This is a computational redesign of a nanobody, a small single-domain antibody, against 5-formyltetrahydrofolate cyclo-ligase from Planococcaceae.

Target sequence: MDKSSQRKDMITQLKAMDSEEHREKSDSIIKFFLEDEAFQQAEVIGLTISAFPEVDTRRLIEECWKAGKKTAIPKCEPLSRGMAFRMIEDFSQLETVYMKLLEPIIEKTELVEPEQIDLLIVPGVVFSHDGYRIGFGGGYYDRYLTKYTGPTRSLAFAAQLCESVPVESHDIPVQRIYTEYGCSETKQVDR

Starting nanobody: QVKLQESGGGLVQPGGSLRLSCASSVPISIIYVMGWYRQAPGKQRELVAGISSSGSTAYADSVKGRFTISRDDAKNTVFLQMNSLTTEDTAVYYCNAEKMEGRIADDYWGQGTQVTVSS

Predicted starting complex, target first:
């Protein structure tokens, strides 16, 4: 099965989750993630604003702010397929773009360079236990990870873990994955 | 399920002009980015010009000021106006569409159209 089919099959499976199950599992994932040592030490967290059926990150963003942490949210650069992270202190600094995605309003936010992000939460659709992933397509995070060298984590429902995913020599795995059952151990790999 | 059909390629003398068209089987208003790429013999495929759903454009440095990308949503078509052509513009030109559903991005490609700049 190719990556495009695997992405679509997984998204279809996740969309079958009712809203209460989705919320409860997202809350469990966040609870485990909040205990992560890299998270506790980080001042600037890079992460996405989630859209259903992704793990719900809105609560996590609020927890970051309550803990005095700053959050950097990506804005896609569609012509280059790059991303620029921008600092958000309030959800009013976001705008709806292309369909239903939320991105920072450039005029109300400051650019965050990769070196300023203390911890990056990397999204994905399918994950291997070794930390490799099938992303959403377009290669946006694959490009960003060539520039970002700090700690990485992913938040995933357990159903998103598979025995293996296609891996190429330049693919960069995430260092740790949290599910509703806790930390899913990954092999340590070079970064 | 986006089908792209390029047209407008051909043979032209240096200094001449061509207009490429890319017709889409779906409304281009629902496509995140439309773009033109080219591949010359022995070279990697490179971006020539792109236009986003919001109308923002970008151009490769080698074509700035000579090429113009535009869109016609009513015709589901993207155009590349190529002026002041040189032999270095000789390549197969491909139309690309990046379409997103939710966060998932899929790429669609046309079959390509040959542009040859020569006497």
């Amino acid at each position: 099965m190719d990556k495009s089919s695997q992405r679509k099959d997984m998204i279809t499976q996740l969309k079958a989750m009712d809203s209460e199950e989705h919320r409860e599992k997202s809350d469990s994932i966040i609870k485990f993630f909040l205990e992560d040592e890299a998270f506790q030490q980080a001042e600037v967290i890079g992460l996405t604003i989630s859209a259903f059926p992704e793990v719900d990150t809105r609560r996590l963003i609020e927890e970051c702010w309550k803990a005095g942490k700053k959050t950097a949210i990506p804005k896609c650069e569609p012509l280059s397929r790059g991303m620029a992270f921008r600092m958000i202190e309030d959800f009013s600094q976001l705008e709806t773009v292309y369909m239903k995605l939320l991105e920072p309003i450039i005029e109300k936010t400051e650019l965050v360079e990769p070196e300023q992000i203390d911890l990056l939460i990397v999204p994905g659709v399918v994950f291997s236990h070794d930390g490799y992933r099938i992303g959403f397509g377009g290669g946006y995070y694959d490009r960003y990870l060539t520039k970002y060298t700090g700690p990485t984590r992913s938040l995933a429902f357990a159903a998103q873990l598979c025995e293996s995913v296609p891996v190429e020599s330049h693919d960069i795995p995430v260092q740790r994955i949290y599910t509703e059952y806790g930390c899913s151990e990954t092999k340590q790999v070079d970064r | 399920q986006v089908k792209l059909q390029e047209s407008g390629g051909g043979l032209v003398q240096p200094g001449g002009s061509l207009r490429l068209s890319c017709a889409s089987s779906v409304p281009i208003s629902i496509i995140y980015v439309m773009g033109w790429y080219r591949q010359a013999p022995g070279k990697q495929r490179e971006l020539v010009a792109g236009i986003s759903s919001s109308g923002s454009t970008a151009y490769a440095d080698s074509v700035k000021g000579r090429f113009t990308i535009s869109r016609d949503d009513a015709k589901n078509t993207v155009f590349l106006q190529m002026n002041s052509l040189t032999t270095e513009d000789t390549a197969v030109y491909y139309c690309n569409a990046e379409k997103m559903e939710g966060r998932i991005a899929d790429d669609y490609w046309g079959q390509g159209t040959q542009v040859t700049v020569s006497s």

Nothing described here has been made or tested in a laboratory: the structures and the binding outcomes alike are computed. Residues are numbered sequentially along each chain.

## Step 1: position 33

Val33 of the binder sits in CDR1, the first of the nanobody's three binding loops, and packs on the target's Pro78. The substitution is threonine in place of Val33, similar in size but more polar. Does the exchange matter?

Hardly: computed binding stays about level, and the starting design remains the incumbent. Thr33 still packs on Pro78 and also reaches the target's Leu79. The likely reason for so little change is that the two side chains are nearly the same size.

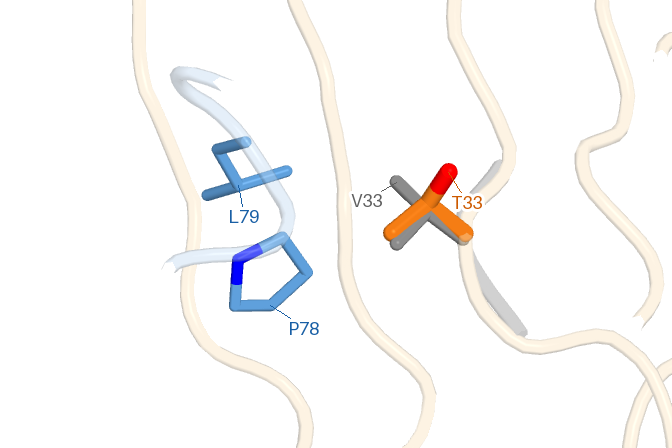
Threonine in place of Val33 on the binder, near target residues Pro78 and Leu79; the old side chain is gray, the new one orange and the target's residues blue. Only one of the repeated predictions is pictured each time, with dashes for its possible hydrogen bonds; the description keeps to bonds found in a majority of the models.

## Step 2: positions 98 and 103

Two charged residues of CDR3, the third loop, change together: glutamine in place of Glu98 and glutamine in place of Arg103. Glu98 forms a salt bridge with the target's Arg81, packs on it and on Tyr140, and hydrogen-bonds to Tyr140. Arg103 forms a salt bridge with the target's Glu54, packs on Glu54 and Phe136, and hydrogen-bonds to the backbone of Ile49. What happens when both charges go?

The pair ranks about the same as the incumbent, which stays. Both salt bridges vanish, yet Gln98 keeps its packing and its hydrogen bond to Tyr140, while Gln103 hydrogen-bonds to Glu54 and packs on Ala51 and Phe136. Perhaps the remaining polar contacts make up for the lost charge.

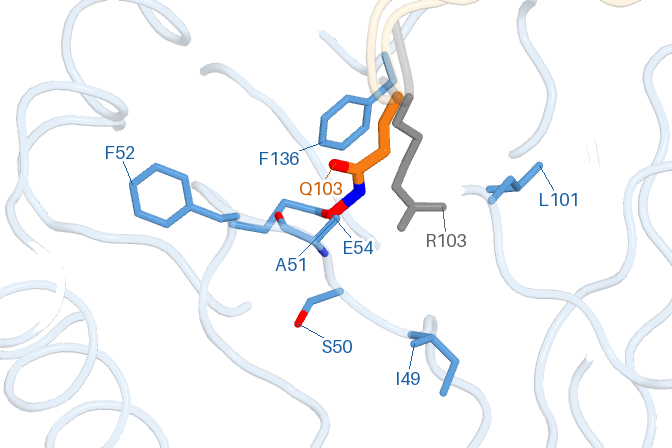
Glutamine in place of Arg103 on the binder, with target residues including Ile49, Glu54 and Phe136.

## Step 3: positions 32 and 104

Tyr32, in CDR1, packs on the target's Pro78 and Tyr98. Ile104, in CDR3, packs on Arg7, Ile11 and Phe136. The substitutions are phenylalanine in place of Tyr32, which removes a hydroxyl, and tryptophan in place of Ile104, which adds bulk. Is a larger greasy side chain at 104 an advantage?

Not in this pairing, which is predicted to bind about as well as the incumbent and is not carried forward. Phe32 keeps both of Tyr32's contacts. Trp104 keeps those of Ile104 and adds the target's Val125, but the extra contact brings no clear predicted gain.

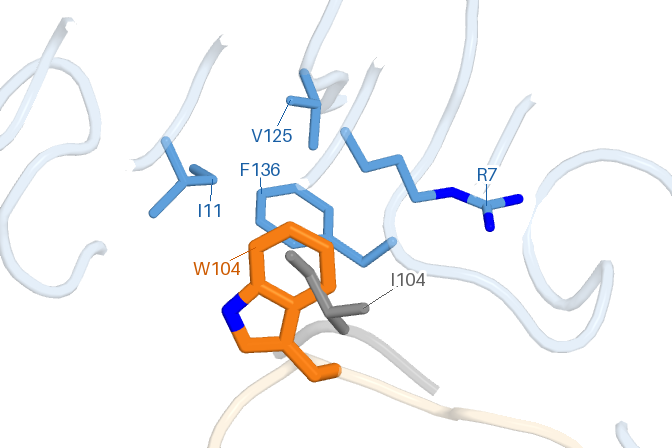
Tryptophan in place of Ile104 on the binder, among target residues Arg7, Ile11, Val125 and Phe136.

## Step 4: position 57

Thr57 lies in CDR2, the second loop, where it only grazes the target's Leu79. The substitution is lysine in place of Thr57, bringing a long, positively charged side chain. Can it find a partner?

It doesn't appear to. Computed binding is essentially unchanged, and the incumbent stands. Lys57 has the same marginal contact with Leu79 and no new one, which probably explains the flat result.

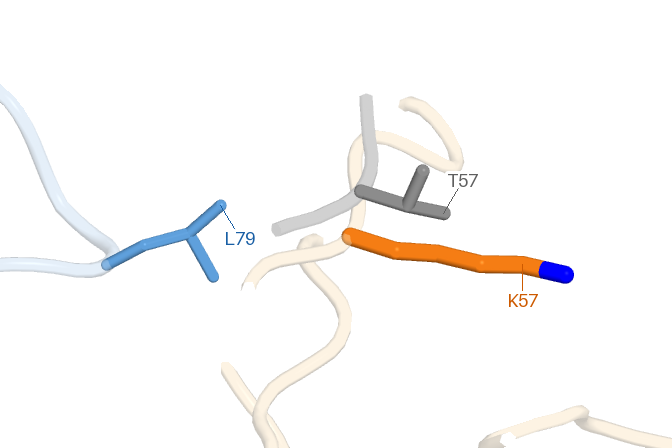
Lysine in place of Thr57 on the binder, beside target residue Leu79.

## Step 5: positions 100 and 104

Both substitutions are in CDR3: arginine in place of Met100 and leucine in place of Ile104. Met100 packs on the target's Tyr98 and hydrogen-bonds to it through its own backbone; Ile104 packs on Arg7, Ile11 and Phe136. One change adds charge, while the other only reshapes a greasy side chain. Do they help?

Together they rank better, and the design carrying Arg100 and Leu104 becomes the incumbent. Arg100 packs on the target's Tyr98 and Tyr140 and hydrogen-bonds to Tyr140, while Leu104 keeps all the contacts of Ile104. The new polar contact may contribute, but this step alone cannot divide the credit.

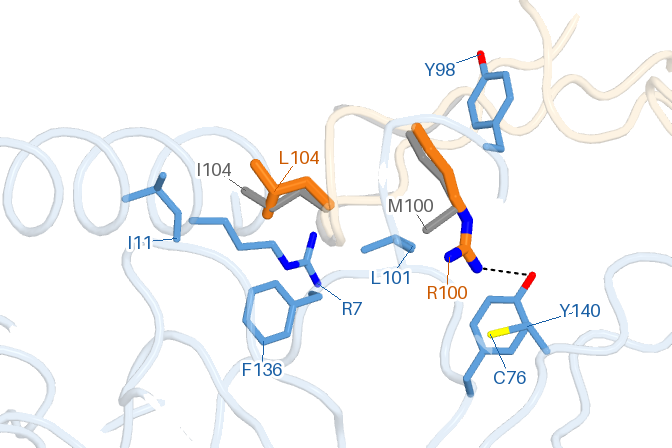
Arginine in place of Met100 and leucine in place of Ile104 on the binder, with target residues including Arg7, Ile11, Tyr98, Phe136 and Tyr140.

## Step 6: position 103

Arg103 is still in place, with its salt bridge to the target's Glu54, its hydrogen bond to the backbone of Ile49, and packing on Glu54, Leu101 and Phe136. The substitution is tyrosine in place of Arg103. Can an aromatic ring do the work of a charged chain?

The model says no: the variant is predicted to bind worse, and the incumbent stays. Tyr103 packs on the target's Thr48, Pro74, Leu101 and Phe136, but every contact with Glu54 is gone. Losing that polar link plausibly costs more than the new packing returns.

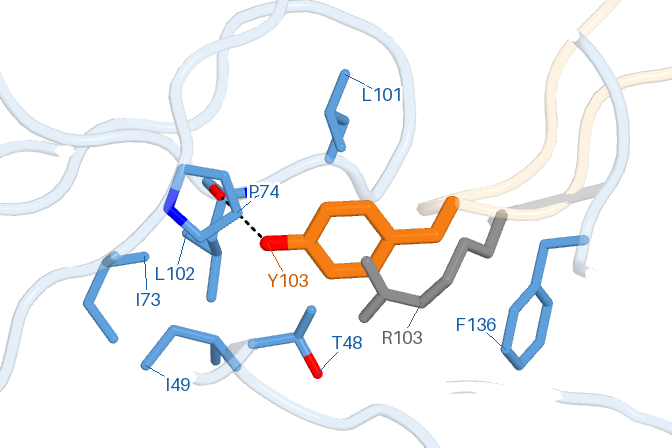
Tyrosine in place of Arg103 on the binder, with target residues including Thr48, Pro74, Leu101 and Phe136.

## Step 7: position 104

Leu104 packs on the target's Arg7, Ile11 and Phe136. The substitution is isoleucine in place of Leu104, which restores the starting residue while Arg100 stays. Does the earlier gain survive?

It does, as far as the model can tell: the variant ranks about the same, and the incumbent keeps Leu104. Ile104 makes the same contacts, as expected for a greasy side chain of equal size. This hints that Arg100 brings most of the gain in step 5.

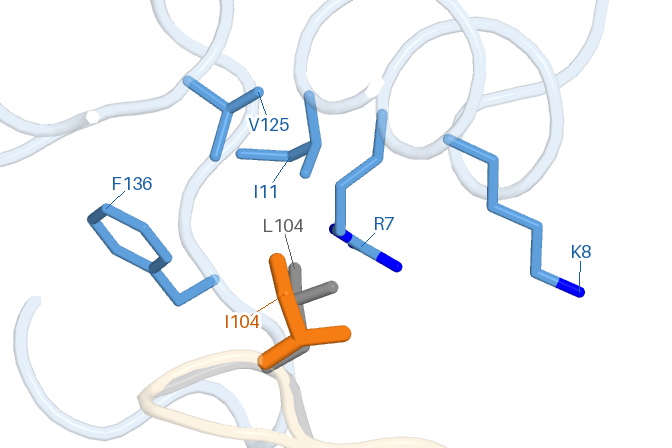
Isoleucine in place of Leu104 on the binder, with target residues including Arg7, Ile11 and Phe136.

## Step 8: position 33

Val33 packs on the target's Pro78. This time the substitution is tyrosine in place of Val33, a much larger, aromatic side chain. Is there room for it to help?

Computed binding goes down, so Val33 stays. Tyr33 still packs on Pro78 but gains no further partner, and the binder's Glu98 no longer packs on the target's Arg81. The added bulk may disturb its surroundings, though the contacts only partly explain the drop.

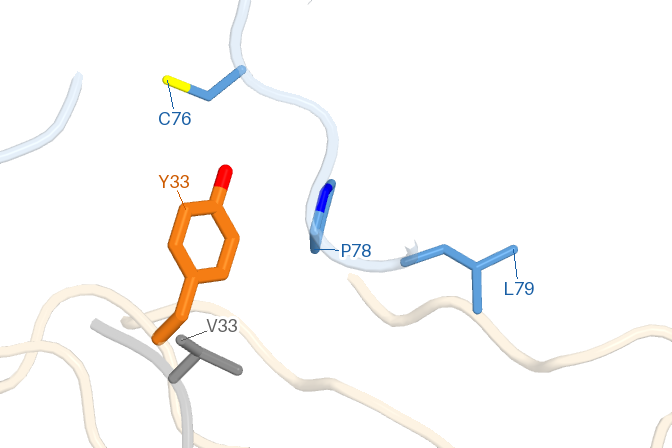
Tyrosine in place of Val33 on the binder, near target residues Cys76, Pro78 and Leu79.

## Step 9: positions 53 and 98

Ser53, in CDR2, has no steady contact with the target. Glu98, in CDR3, has its salt bridge with the target's Arg81, packing on Arg81 and Tyr140, and a hydrogen bond to Tyr140. The substitutions are tyrosine in place of Ser53 and methionine in place of Glu98. Can they justify giving up a charge pair?

This pair is expected to enhance affinity, and Tyr53 and Met98 join the incumbent. Tyr53 packs on the target's Tyr98, and Met98 still packs on Arg81 and Tyr140 without the polar links. The added aromatic contact is a likely help, but the two effects are not separated.

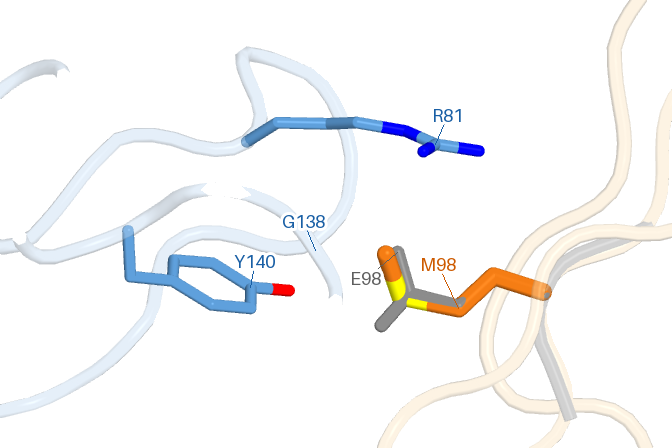
Methionine in place of Glu98 on the binder, near target residues Arg81, Gly138 and Tyr140.

## Step 10: position 50

Gly50, in CDR2, has no side chain and scarcely meets the target's Leu79. The substitution is proline in place of Gly50, which adds a small greasy ring and stiffens the backbone. Does it pay off?

The variant ranks better, and because it is a single change, the predicted gain belongs to Pro50, which is carried forward. It now packs on Leu79. Greasy surface meeting greasy surface is the probable reason.

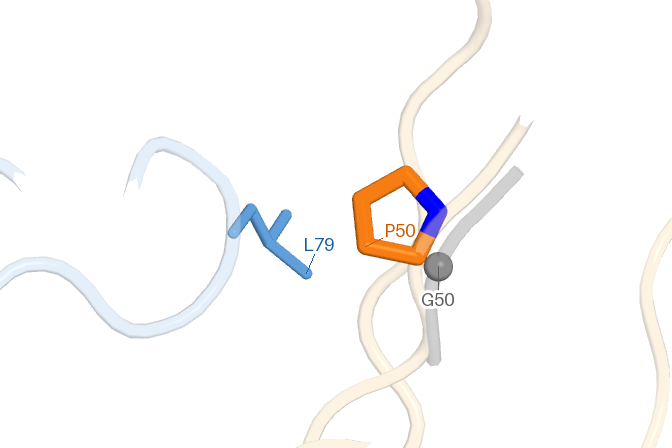
Proline in place of Gly50 on the binder, beside target residue Leu79.

## Step 11: positions 33 and 107

Val33 packs on the target's Pro78, and Asp107, in CDR3, forms a salt bridge with Arg81. The substitutions are alanine in place of Val33 and tyrosine in place of Asp107. Can a ring replace the negative charge?

Not here. The pair is predicted to bind far worse, and the incumbent is kept. Ala33 hardly reaches Pro78; Tyr107 packs on the target's Arg81 and Gly138 and hydrogen-bonds to the backbone of Gly138, but the whole binder shifts in its modelled position. Loss of the charge pair may weigh heavily, though the shares of the two changes are unknown.

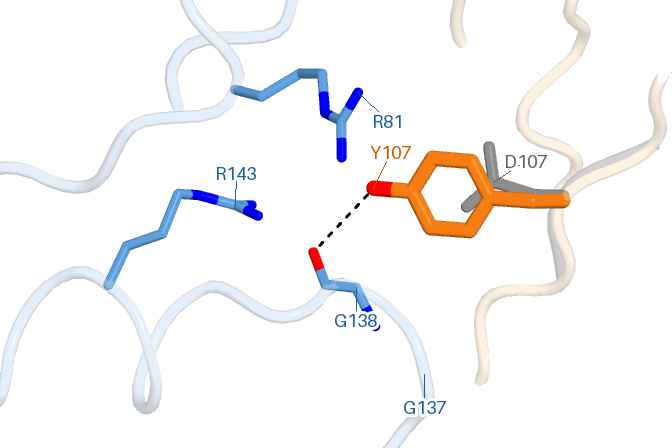
Tyrosine in place of Asp107 on the binder, with target residues including Arg81, Gly137 and Gly138.

## Step 12: positions 30 and 31

These CDR1 neighbors lie near the target's Tyr98. Ile30 hydrogen-bonds to it through the binder's backbone, and Ile31 makes only slight contact. The substitutions are arginine in place of Ile30 and methionine in place of Ile31. Do the new side chains matter?

Computed binding barely moves, and the incumbent keeps both isoleucines. Arg30 retains the backbone hydrogen bond, and Met31 remains marginal. A bond made by the backbone can survive a change of side chain, which fits the result.

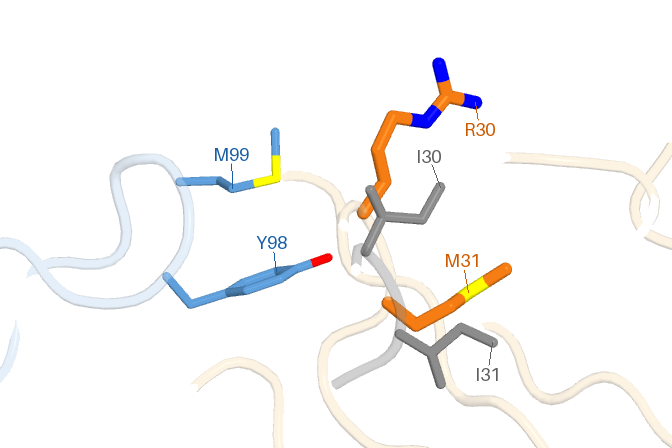
Arginine in place of Ile30 and methionine in place of Ile31 on the binder, near target residues Tyr98 and Met99.

## Step 13: positions 103 and 104

Arg103 holds the target's Glu54 by a salt bridge, hydrogen-bonds to the backbone of Ile49, and packs on Thr48, Glu54 and Phe136. Leu104 packs on Arg7 and Phe136. The substitutions are phenylalanine in place of Arg103 and tryptophan in place of Leu104. Will two aromatic rings strengthen this patch?

The pair ranks worse and is dropped. Trp104 gains packing on the target's Ile11 and Val125, but Phe103 keeps only Phe136. The missing polar contacts at 103 are a reasonable suspect, though the changes came together.

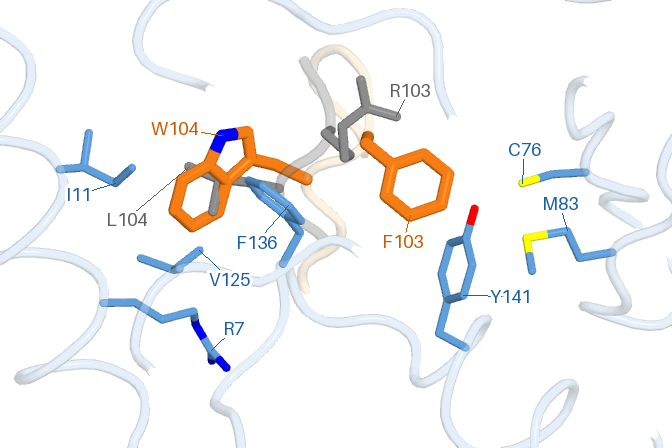
Phenylalanine in place of Arg103 and tryptophan in place of Leu104 on the binder, with target residues including Arg7, Ile11, Val125 and Phe136.

## Step 14: positions 52 and 104

Ser52, in CDR2, packs on the target's Pro78, and Leu104 packs on Arg7 and Phe136. The substitutions are arginine in place of Ser52 and glutamine in place of Leu104. How well does this region accept polar side chains?

Badly, in this combination: computed binding falls by a large margin, and the incumbent remains. Arg52 makes only slight contact with the target, Gln104 loses Phe136, and the binder's Tyr32 and Val33 no longer pack on Pro78. A polar chain is a poor match for greasy Phe136, but Arg52 may share the blame.

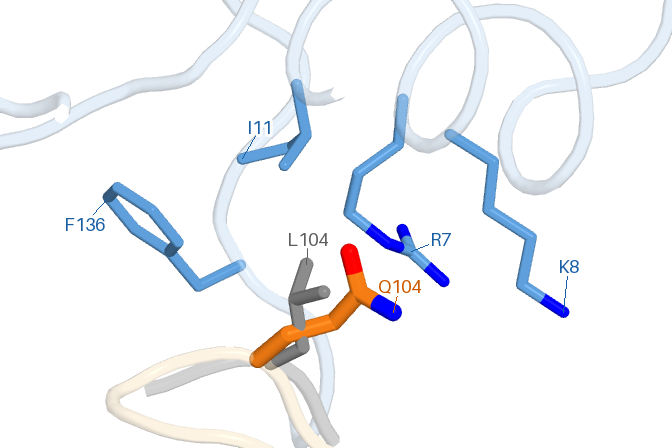
Glutamine in place of Leu104 on the binder, among target residues Arg7, Lys8, Ile11 and Phe136.

## Step 15: positions 56 and 103

Ser56, in CDR2, just touches the target's Leu79. Arg103 has its salt bridge with Glu54, its hydrogen bond to the backbone of Ile49, and packing on Thr48, Glu54 and Phe136. The substitutions are alanine in place of Ser56 and lysine in place of Arg103. Is the positive charge enough, whichever residue carries it?

Apparently so: the pair ranks about level with the incumbent, which is retained. Lys103 keeps the salt bridge, the hydrogen bond, and the packing on Glu54 and Phe136, losing only Thr48. Ala56 still just touches Leu79. Preserved charge is the likely reason.

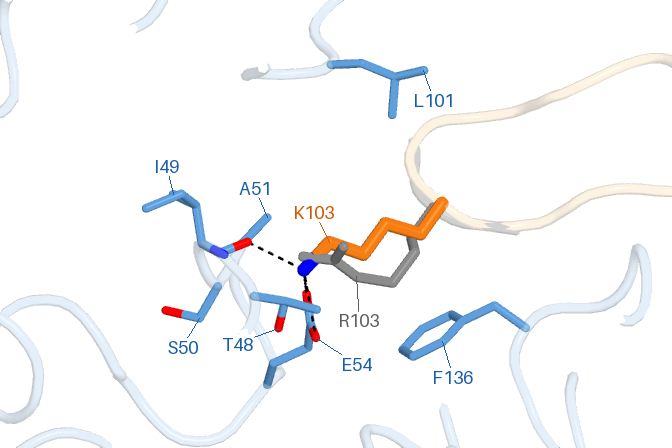
Lysine in place of Arg103 on the binder, with target residues including Thr48, Ile49, Glu54 and Phe136.

## Step 16: positions 32 and 96

Tyr32, in CDR1, packs on the target's Pro78 and Tyr98 and hydrogen-bonds to Tyr98 through its backbone. Asn96, in CDR3, hydrogen-bonds to Arg81. The substitutions are proline in place of Tyr32 and glycine in place of Asn96. Can the interface do without both side chains?

The pair is predicted to bind far worse, and the incumbent stands. The model no longer places the binder reliably, so there are no new contacts to interpret. Losing an aromatic ring and a polar side chain could both contribute; their shares cannot be told apart.

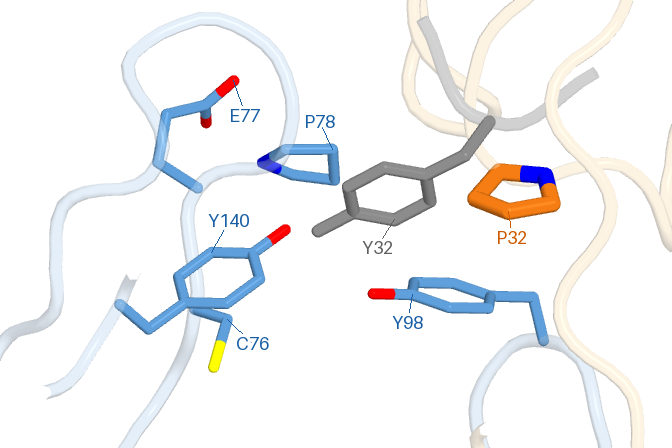
Proline in place of Tyr32 on the binder, with target residues including Pro78, Tyr98 and Tyr140.

## The final design

The last incumbent is the overall best, and it ranks far better than the starting design. It carries Pro50, Tyr53, Met98, Arg100 and Leu104.

Final nanobody: QVKLQESGGGLVQPGGSLRLSCASSVPISIIYVMGWYRQAPGKQRELVAPISYSGSTAYADSVKGRFTISRDDAKNTVFLQMNSLTTEDTAVYYCNAMKREGRLADDYWGQGTQVTVSS

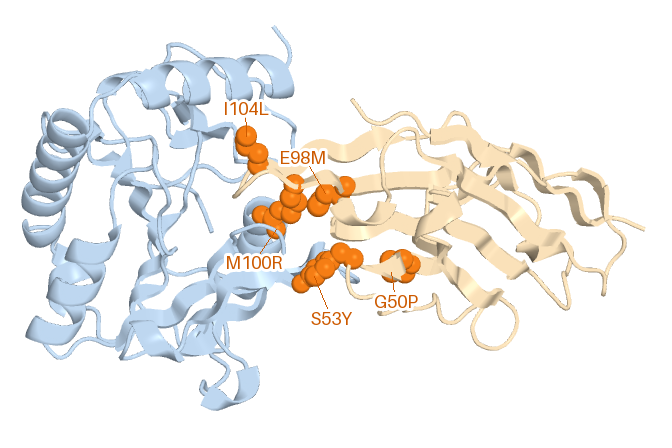
The whole final complex, with the target pale blue, the binder pale orange and the side chains that differ from the start shown as orange spheres.

## What this target wants from a binder

The predictions favor a binder whose CDR3 carries much of the interface, with CDR1 and CDR2 covering the target's Pro78, Leu79 and Tyr98.

At 103, they favor a polar side chain that can reach the target's Glu54: arginine and lysine keep the salt bridge, and glutamine holds level in a paired change. Aromatic rings there are best avoided. At 104, a greasy side chain suits Arg7 and Phe136; leucine and isoleucine look interchangeable, tryptophan shows no benefit, and glutamine is a risk, though it was tried only alongside Arg52.

Near the target's Arg81 and Tyr140, methionine at 98 is acceptable in a better-ranked pair, so a charge there seems dispensable. Asp107 and Asn96 are safer left alone, although each was changed only with a partner. Arginine at 100 is favored, with good but indirect support.

In CDR1, an aromatic residue suits 32, and a side chain of valine's size suits 33; tyrosine is too much there, and alanine may be too little. In CDR2, proline at 50 has the clearest support, and tyrosine at 53 is promising. Long charged chains at the edge, such as Lys57, offer no predicted return.